Interviewer: The target is an NAD(P)-dependent oxidoreductase from Cytophagia: MKKNISIYGGGWVGAPLAFKLALAEFEVTVSASSAHKQAKHPNIKVVEFRAEPNMEKGLWDEMNQSEIQIWAIPPRRKKNSEEFYLQILQDWLSVLDEKIVKKIIFLSSTSIYQNVSDIVDEKSAIVETSLMAQAEQLIQASKIPSVTLRLGGLMGGDRFVAKYFSGRRNDGANCPVNYVHKDDVVALCTLTVEKINKGIYNIVAPIHPTKGEVGENDIEKRNMPAGTWDYSQPCLGGKIISGEKITKELKYQFKHPDPMEF

The starting nanobody, numbered sequentially along its chain, is: QVQLQESGGGLVQPGGSLRLSCAASGFTLSDYNVYWVRQAPGEGREWVSVITALEGSKYYADSVKGRFTIARDNVKNTLYLLMDSLKSDDTAVYYCAAREGVFWYGKPKSHWGQGTQVTVSS

Predicted structure:
Amino acid sequence: MKKNISIYGGGWVGAPLAFKLALAEFEVTVSASSAHKQAKHPNIKVVEFRAEPNMEKGLWDEMNQSEIQIWAIPPRRKKNSEEFYLQILQDWLSVLDEKIVKKIIFLSSTSIYQNVSDIVDEKSAIVETSLMAQAEQLIQASKIPSVTLRLGGLMGGDRFVAKYFSGRRNDGANCPVNYVHKDDVVALCTLTVEKINKGIYNIVAPIHPTKGEVGENDIEKRNMPAGTWDYSQPCLGGKIISGEKITKELKYQFKHPDPMEF
Amino acid sequence: QVQLQESGGGLVQPGGSLRLSCAASGFTLSDYNVYWVRQAPGEGREWVSVITALEGSKYYADSVKGRFTIARDNVKNTLYLLMDSLKSDDTAVYYCAAREGVFWYGKPKSHWGQGTQVTVSS
């Protein structure tokens, strides 16, 4: 029997991740604010759970007993949720027992990096005051080994490129994108469960077309209303994020290496 | 004068092998993401394989994985596609393409070859 896994946040990434892990014969507990949208599988237990600041410690008991703890709840909720996000993370970490929990996997974001016209990797400067930098600092201060996965801009399924650019005025036509397809995120998270015990890793497609190129291409392919782009402005501070560390360590081949093909 | 020139296409029986070549002139191939892309009659273009500029990593479409091998010779400035265990579904025009992998200002340069026909038929 494979290890028990808790996934906090059964949303865009968390739900397909839970299903893929269940198919790999892990026992998965996934949190959701509503259970009806989760895939059914004998190895998936859905817990109606909404992480809030200052929860009674006993309310974590259905989620915090698994050997592997995966945090997939995004920080973005309106209503000043950023302060609550850090408090919730701190509360969560305080109720994890080192004798039970052997690994934390934290889904972070490549938005943490400074905007520079350079190749950026996991050793590059970050915006230390950003919400995600503060969240990562909390995770990395834990005595429990942690893996931080900094995701590029998530695409796939009903989050296709043209959806964001069709029929509107768009900035940054000449800026390289740092996108990643959901299928690759789920695959790499699954491999991380088994094969990575500690570290910080970017998850981003290895090919970085400009926003204008990928936007115009996907709009045309889907026969959608054109966007408006200004190619006269250079991209200042347009970083190109390397995902080489995780792909070399896991010998992983991207299923969708080029956003022009998403 | 920038050019990509494909060669090595032809007619082959199912199960056979071919090696495609793509000679680059006027630019350094290793500075680019370099691709093999194919187009079957009446279909859109399908990416086949790529070597990335940033990492030199090799990727393959699921339909060719384990059968095709992409390689780059930096001395000859030439891209190759070694195709083994060919199937009728591999019949297509094969294009070599290069797109700047690292760019800071303006649109990345992109270059395409004219294509070479591969036909897999008994």

Designer: Every structure and binding outcome here is computed, and none has been measured.

Interviewer: The binder's Asn33, in CDR1, only grazes target Ile207. How is predicted binding affected by Asn33Val?

Designer: It isn't, really. Valine settles against target Ile207, and binder Arg99 reaches target Pro209. However, binder Tyr35, Glu55 and Trp104 lose contacts with target Ile207, Ser242 and Ile240, respectively. The gains and losses may cancel, and the start remains the parent sequence.

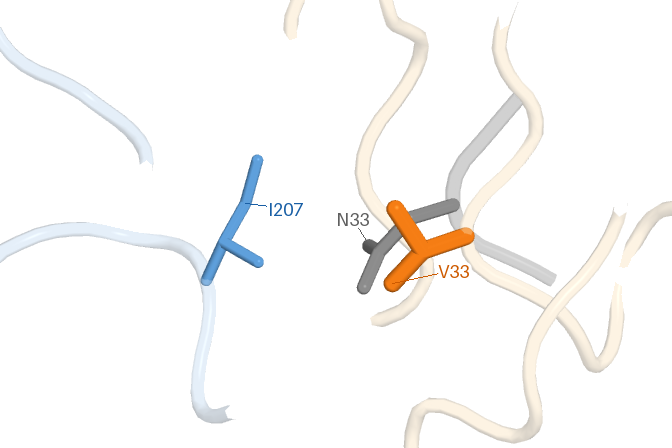
Asn33Val beside target Ile207, with the old side chain gray, the new one orange and the target blue. Dashes in these pictures mark polar contacts in a single prediction; the description keeps to bonds found in a majority of the models.

Interviewer: In CDR3, Gly106 lightly brushes target Asn174. Rate Gly106Arg: helps, hurts, or neutral?

Designer: It helps predicted binding and joins the parent sequence. Arginine also just brushes Asn174, so the contacts don't explain the gain. Replacing a flexible glycine may steady the loop.

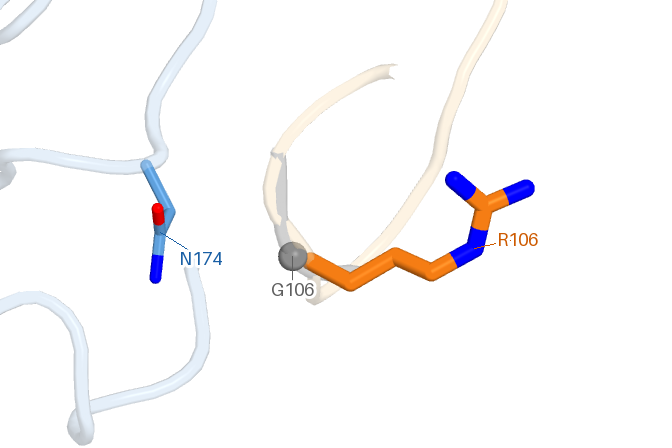
Gly106Arg with target Asn174.

Interviewer: The binder's next residue, Lys107, also makes only slight contact with target Asn174. Is Lys107Ser likely to make the binder stickier?

Designer: No, it is predicted to be far less sticky, so lysine stays. The mutant cannot be placed reliably on the target, a larger effect than that slight contact can account for.

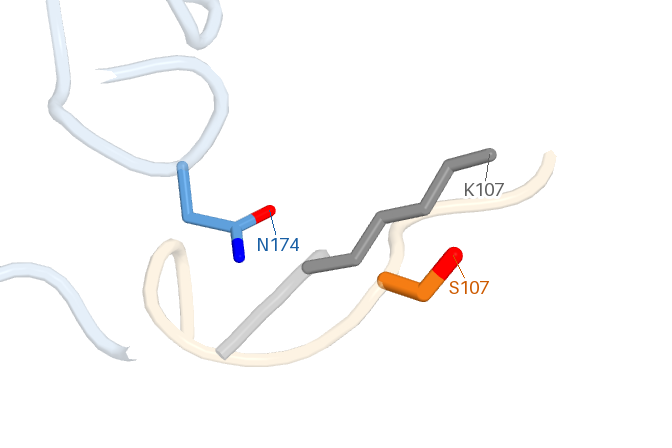
Lys107Ser with target Asn174.

Interviewer: If Lys107Pro were made at that same spot by target Asn174, would you expect a stronger or weaker binder?

Designer: Much weaker, by prediction, and again no dependable pose emerges. Proline restricts the backbone and lacks an amide hydrogen, but serine fares badly too, so the shared problem is probably losing lysine's length or charge.

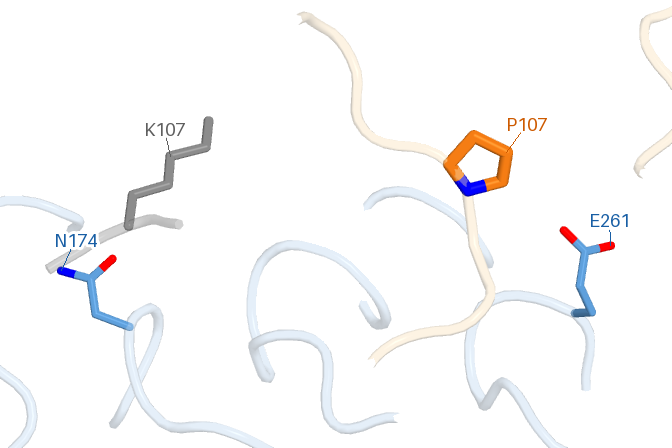
Lys107Pro laid onto the parent's pose, with target Asn174 and Glu261.

Interviewer: Leu54, in CDR2, rests against target Ile119. Could Leu54Ser weaken the interaction?

Designer: Unlikely; it is predicted to strengthen it, and this mutant becomes the parent sequence. Serine has no lasting target contact, and the binder shifts. Its Arg99 now meets target Met260 and forms a salt bridge with Glu261, while its Val102 replaces Phe103 against target Pro176. Binder Asn33 leaves target Ile207, and binder Glu55 stops pressing against target Glu244. Giving up the bulky leucine may let the rest of the binder sit better.

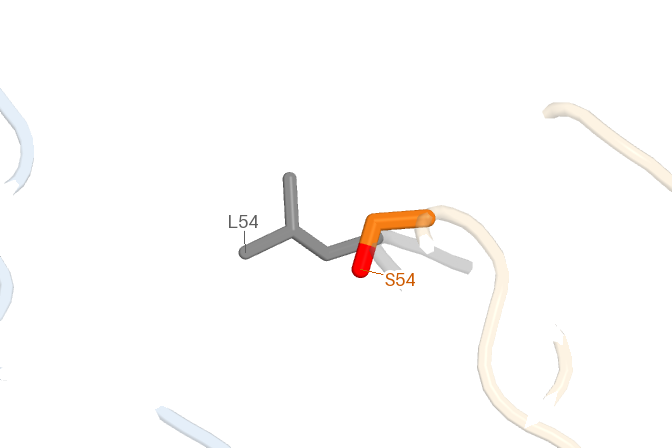
Leu54Ser, with the old binder laid onto the new pose and no target residue near enough to draw.

Interviewer: Pro108, in CDR3, lies against target Thr210 and the helix residue Glu213. How does Pro108Tyr look for binding?

Designer: Poor; modelled binding deteriorates sharply, and proline stays. Tyrosine keeps both partners and adds target Pro209, while binder Phe103 picks up target Pro176, Pro209 and Thr210. But binder Val102 leaves Pro176, and binder Trp104 loses its packing and backbone hydrogen bond with target Cys235. Proline may hold CDR3 in a shape that matters more than the added contacts.

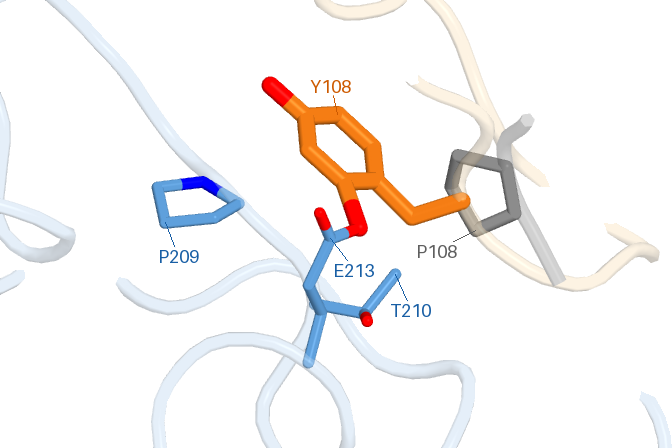
Pro108Tyr with target Pro209, Thr210 and Glu213.

Interviewer: In CDR2, Glu55 sits near target Glu244, and Lys58 skims target Gln253. Phe103, in CDR3, has no consistent partner. How is predicted binding affected by Glu55Gly + Lys58Ser + Phe103Asn?

Designer: Positively, and all three enter the parent sequence. Gly55 and Asn103 make no sustained contact, Ser58 still skims Gln253, and binder Arg99 loses its salt bridge to target Glu261. Relieving the repulsion between two glutamates is a plausible reason, but no single mutation can take the credit.

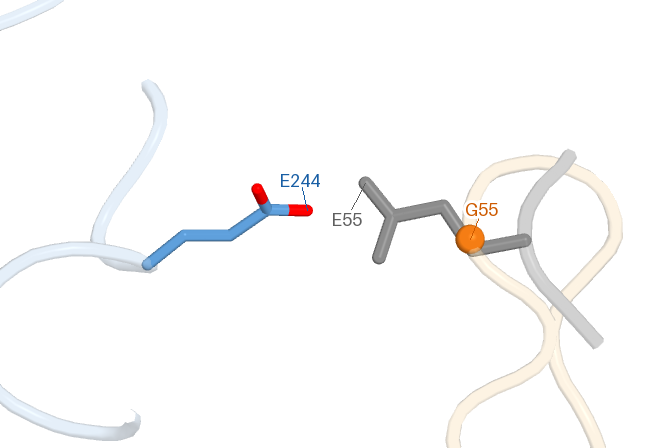
Glu55Gly with target Glu244.

Interviewer: Val102, in CDR3, nestles against target Pro176 and Thr210. Rate Val102Ile: helps, hurts, or neutral?

Designer: It hurts in the prediction, so valine stays. Isoleucine keeps those contacts and adds target His208, Pro209 and Ile240, and binder Trp104 gains target Asp118. The contacts alone don't explain the decline, though the extra carbon may crowd a site that valine already fills.

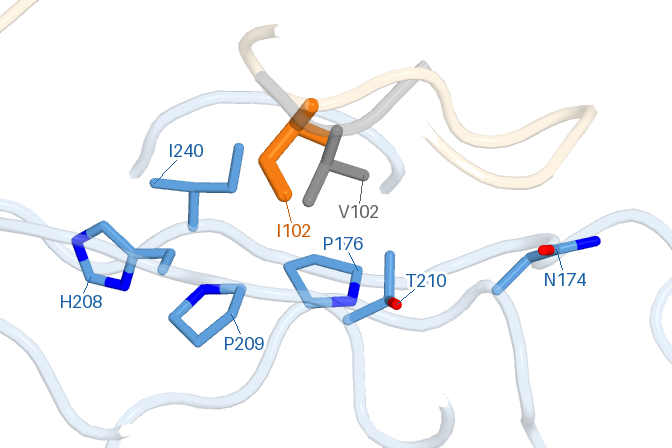
Val102Ile among target Asn174, Pro176, His208, Pro209, Thr210 and Ile240.

Interviewer: Binder Trp104 lies against target Ser117, Cys235, Gly238 and Ile240, hydrogen bonding to the backbones of Cys235 and Gly238. Binder Lys107 now has a backbone hydrogen bond to target Asn174, a salt bridge to Glu216 and contact with Tyr231. Binder Pro108 still meets target Thr210 and Glu213. Is Trp104Tyr + Lys107Thr + Pro108Tyr likely to make the binder stickier?

Designer: No, far less sticky by prediction, and the parent sequence stands. Tyr104 retains only target Ser117 and Ile240, Thr107 merely grazes target Asn174, and Tyr108 trades target Glu213 for Pro209. Binder Val102 also loses target Thr210. The missing hydrogen bonds and salt bridge probably matter, though the blame can't be divided, and Pro108Tyr alone is already costly in an earlier parent.

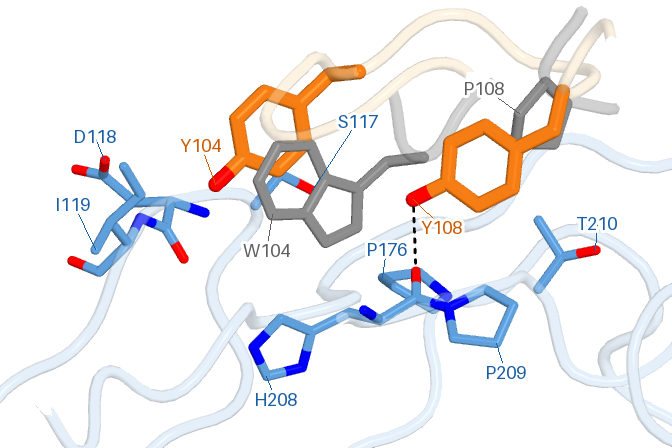
Trp104Tyr + Pro108Tyr, with the old binder laid onto the new pose, near target residues including Ser117, Pro176, Pro209 and Thr210.

Interviewer: Val50, in CDR2, touches target Ile207. Binder Val102 covers target Pro176 and Thr210, and binder Trp104 occupies its site around target Cys235. Would Val50Lys + Val102Leu + Trp104Leu give a stronger or weaker binder?

Designer: A much weaker one, as computed, so it is set aside. With no trustworthy pose, the new contacts are unknown. Lysine would bring a charge to a nonpolar contact, Leu102 might fit poorly, and Leu104 lacks tryptophan's broad ring and side-chain hydrogen bond donor. Any of these could contribute.

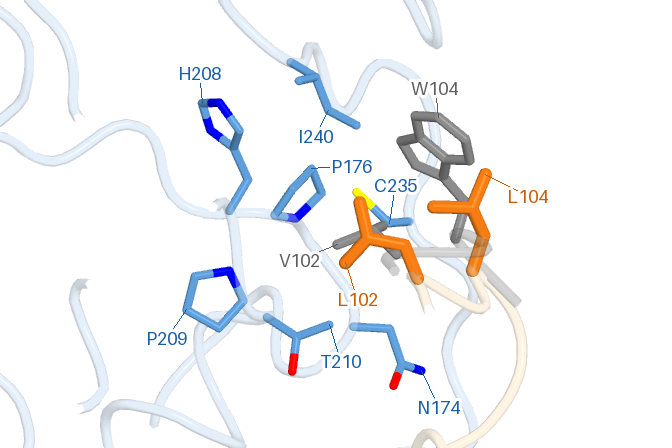
Val102Leu + Trp104Leu near target residues including Pro176, Thr210, Cys235 and Ile240.

Interviewer: Back in CDR2, Ser58 hardly reaches target Gln253. Could Ser58Ala weaken the interaction?

Designer: Unlikely; predicted binding stays similar, and the parent sequence keeps serine. Alanine makes the same marginal contact, which suggests the hydroxyl does little here.

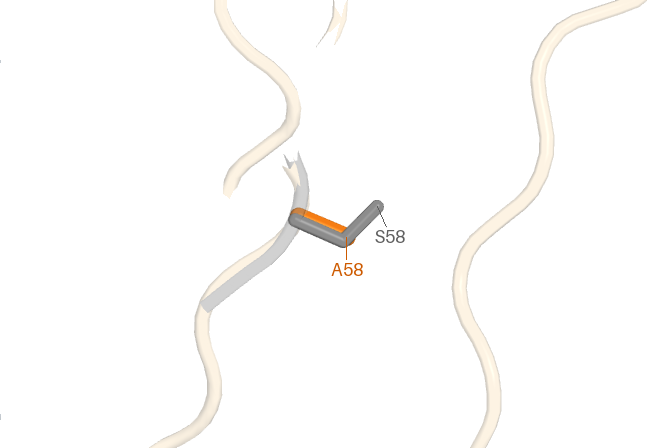
Ser58Ala, with no target residue close enough to show.

Interviewer: Tyr35, in CDR1, leans on target Asp258 and hydrogen bonds to it. Binder Ser58 borders target Gln253, and binder Val102 sits on target Pro176 and Thr210. How does Tyr35Trp + Ser58Arg + Val102Leu look for binding?

Designer: Poor; predicted binding falls steeply, and none is kept. Trp35 preserves the Asp258 interactions and adds target Ile207, while Arg58 remains peripheral. Binder Tyr59 gains target Gln253, and binder Trp104 gains target Asp118. Leu102, however, leaves both of valine's partners for target Ile240. That fits a preference for valine at 102, although this mutant doesn't isolate it.

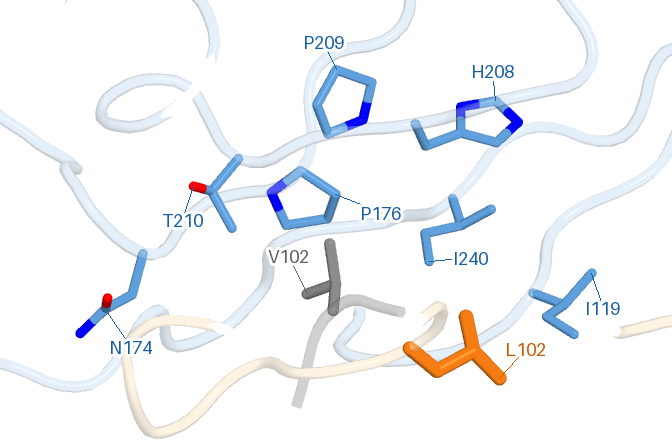
Val102Leu among target residues including Pro176, Thr210 and Ile240.

Interviewer: Binder Arg106 has only glancing contact with target Asn174 and Tyr231. How is predicted binding affected by Arg106Gly?

Designer: Negatively, by a wide margin, so arginine stays. Glycine has the same faint contacts, which leaves the drop unexplained. Arginine is thus favored over glycine in two different parents, perhaps through loop stiffness or longer-range effects of its charge.

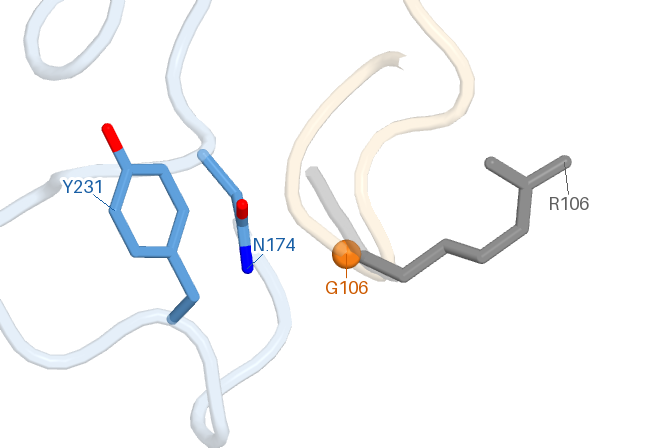
Arg106Gly with target Asn174 and Tyr231.

Interviewer: Binder Lys107 pairs with target Glu216, lies along Tyr231 and bonds through its backbone to Asn174. Rate Lys107Asn: helps, hurts, or neutral?

Designer: It hurts predicted binding badly, and lysine is retained. No convincing bound arrangement appears. Asparagine is polar but short and uncharged, so it probably cannot replace the salt bridge or the packing. Serine, proline and threonine lack that same reach and charge.

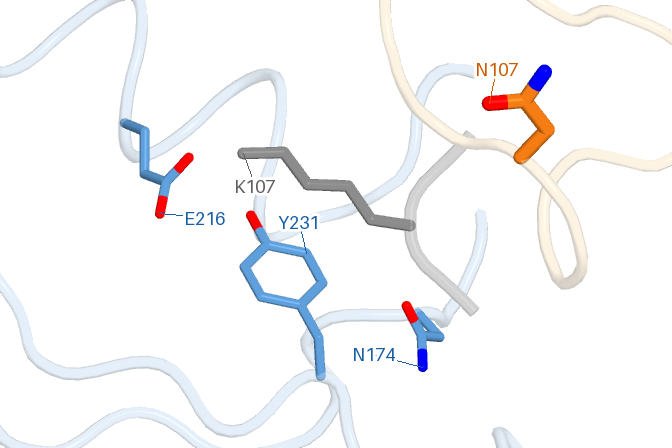
Lys107Asn laid onto the parent's pose, with target Asn174, Glu216 and Tyr231.

Interviewer: Tyr59, in CDR2, rests on target Pro206, Phe254 and Pro257. In CDR3, Arg99 forms a salt bridge with target Asp258, and Val102 contacts target Pro176 and Thr210. Is Tyr59Lys + Arg99Leu + Val102Asp likely to make the binder stickier?

Designer: No, it is expected to be far less sticky, and the parent sequence is unchanged. The mutant's position on the target is uncertain. It removes a salt bridge partner and puts charges at two largely nonpolar contacts, and any or all of these may be responsible.

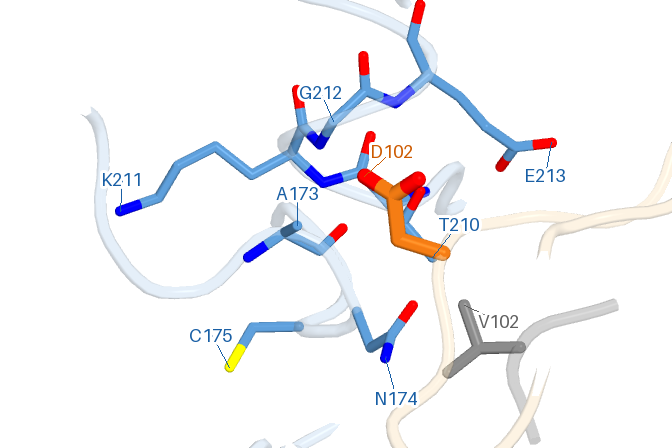
Val102Asp laid onto the parent's pose, near target residues including Asn174, Thr210, Lys211 and Glu213.

Interviewer: Which design comes out best overall?

Designer: The one carrying Leu54Ser + Glu55Gly + Lys58Ser + Phe103Asn + Gly106Arg. Its interface is modelled with confidence, and its predicted binding is far better than the start's.

Its sequence is: QVQLQESGGGLVQPGGSLRLSCAASGFTLSDYNVYWVRQAPGEGREWVSVITASGGSSYYADSVKGRFTIARDNVKNTLYLLMDSLKSDDTAVYYCAAREGVNWYRKPKSHWGQGTQVTVSS

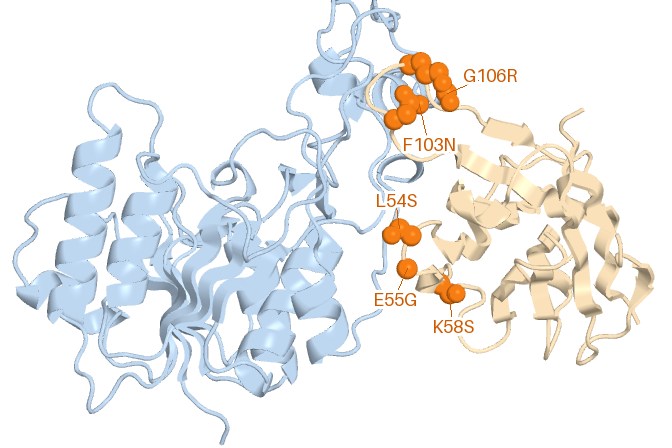
The final complex, with the target pale blue, the binder pale orange and the side chains that differ from the start as orange spheres.

Interviewer: What does this target want from a binder?

Designer: The predictions favor a CDR3 with a long, positive lysine at 107 for target Glu216 and Tyr231, a compact valine at 102 for target Pro176 and Thr210, and proline at 108 against target Thr210 and Glu213. They also prefer arginine to glycine at 106, despite its sparse contacts. Single mutations support each of these.

The binder's Trp104 supplies broad packing and hydrogen bonds around target Cys235 and Gly238. Its Tyr35 and Arg99 offer a hydrogen bond and a positive charge to target Asp258, its nonpolar Val50 meets target Ile207, and its aromatic Tyr59 covers target Pro206, Phe254 and Pro257. These change only in combinations, so their individual importance is less certain. Binder Thr52 on target Ile207, and framework Trp47 on target Pro257 and Glu261, complete the interface but are never varied.

In CDR2, the predictions favor serine over leucine at 54 and possibly avoiding a negative charge at 55, while 58 accepts serine or alanine. They argue against replacing Lys107, enlarging the side chains at 102 or 108 and, more tentatively, putting charges on nonpolar patches. Several mutants touch more of this target yet are predicted to bind worse, so fit appears to count for more than added bulk.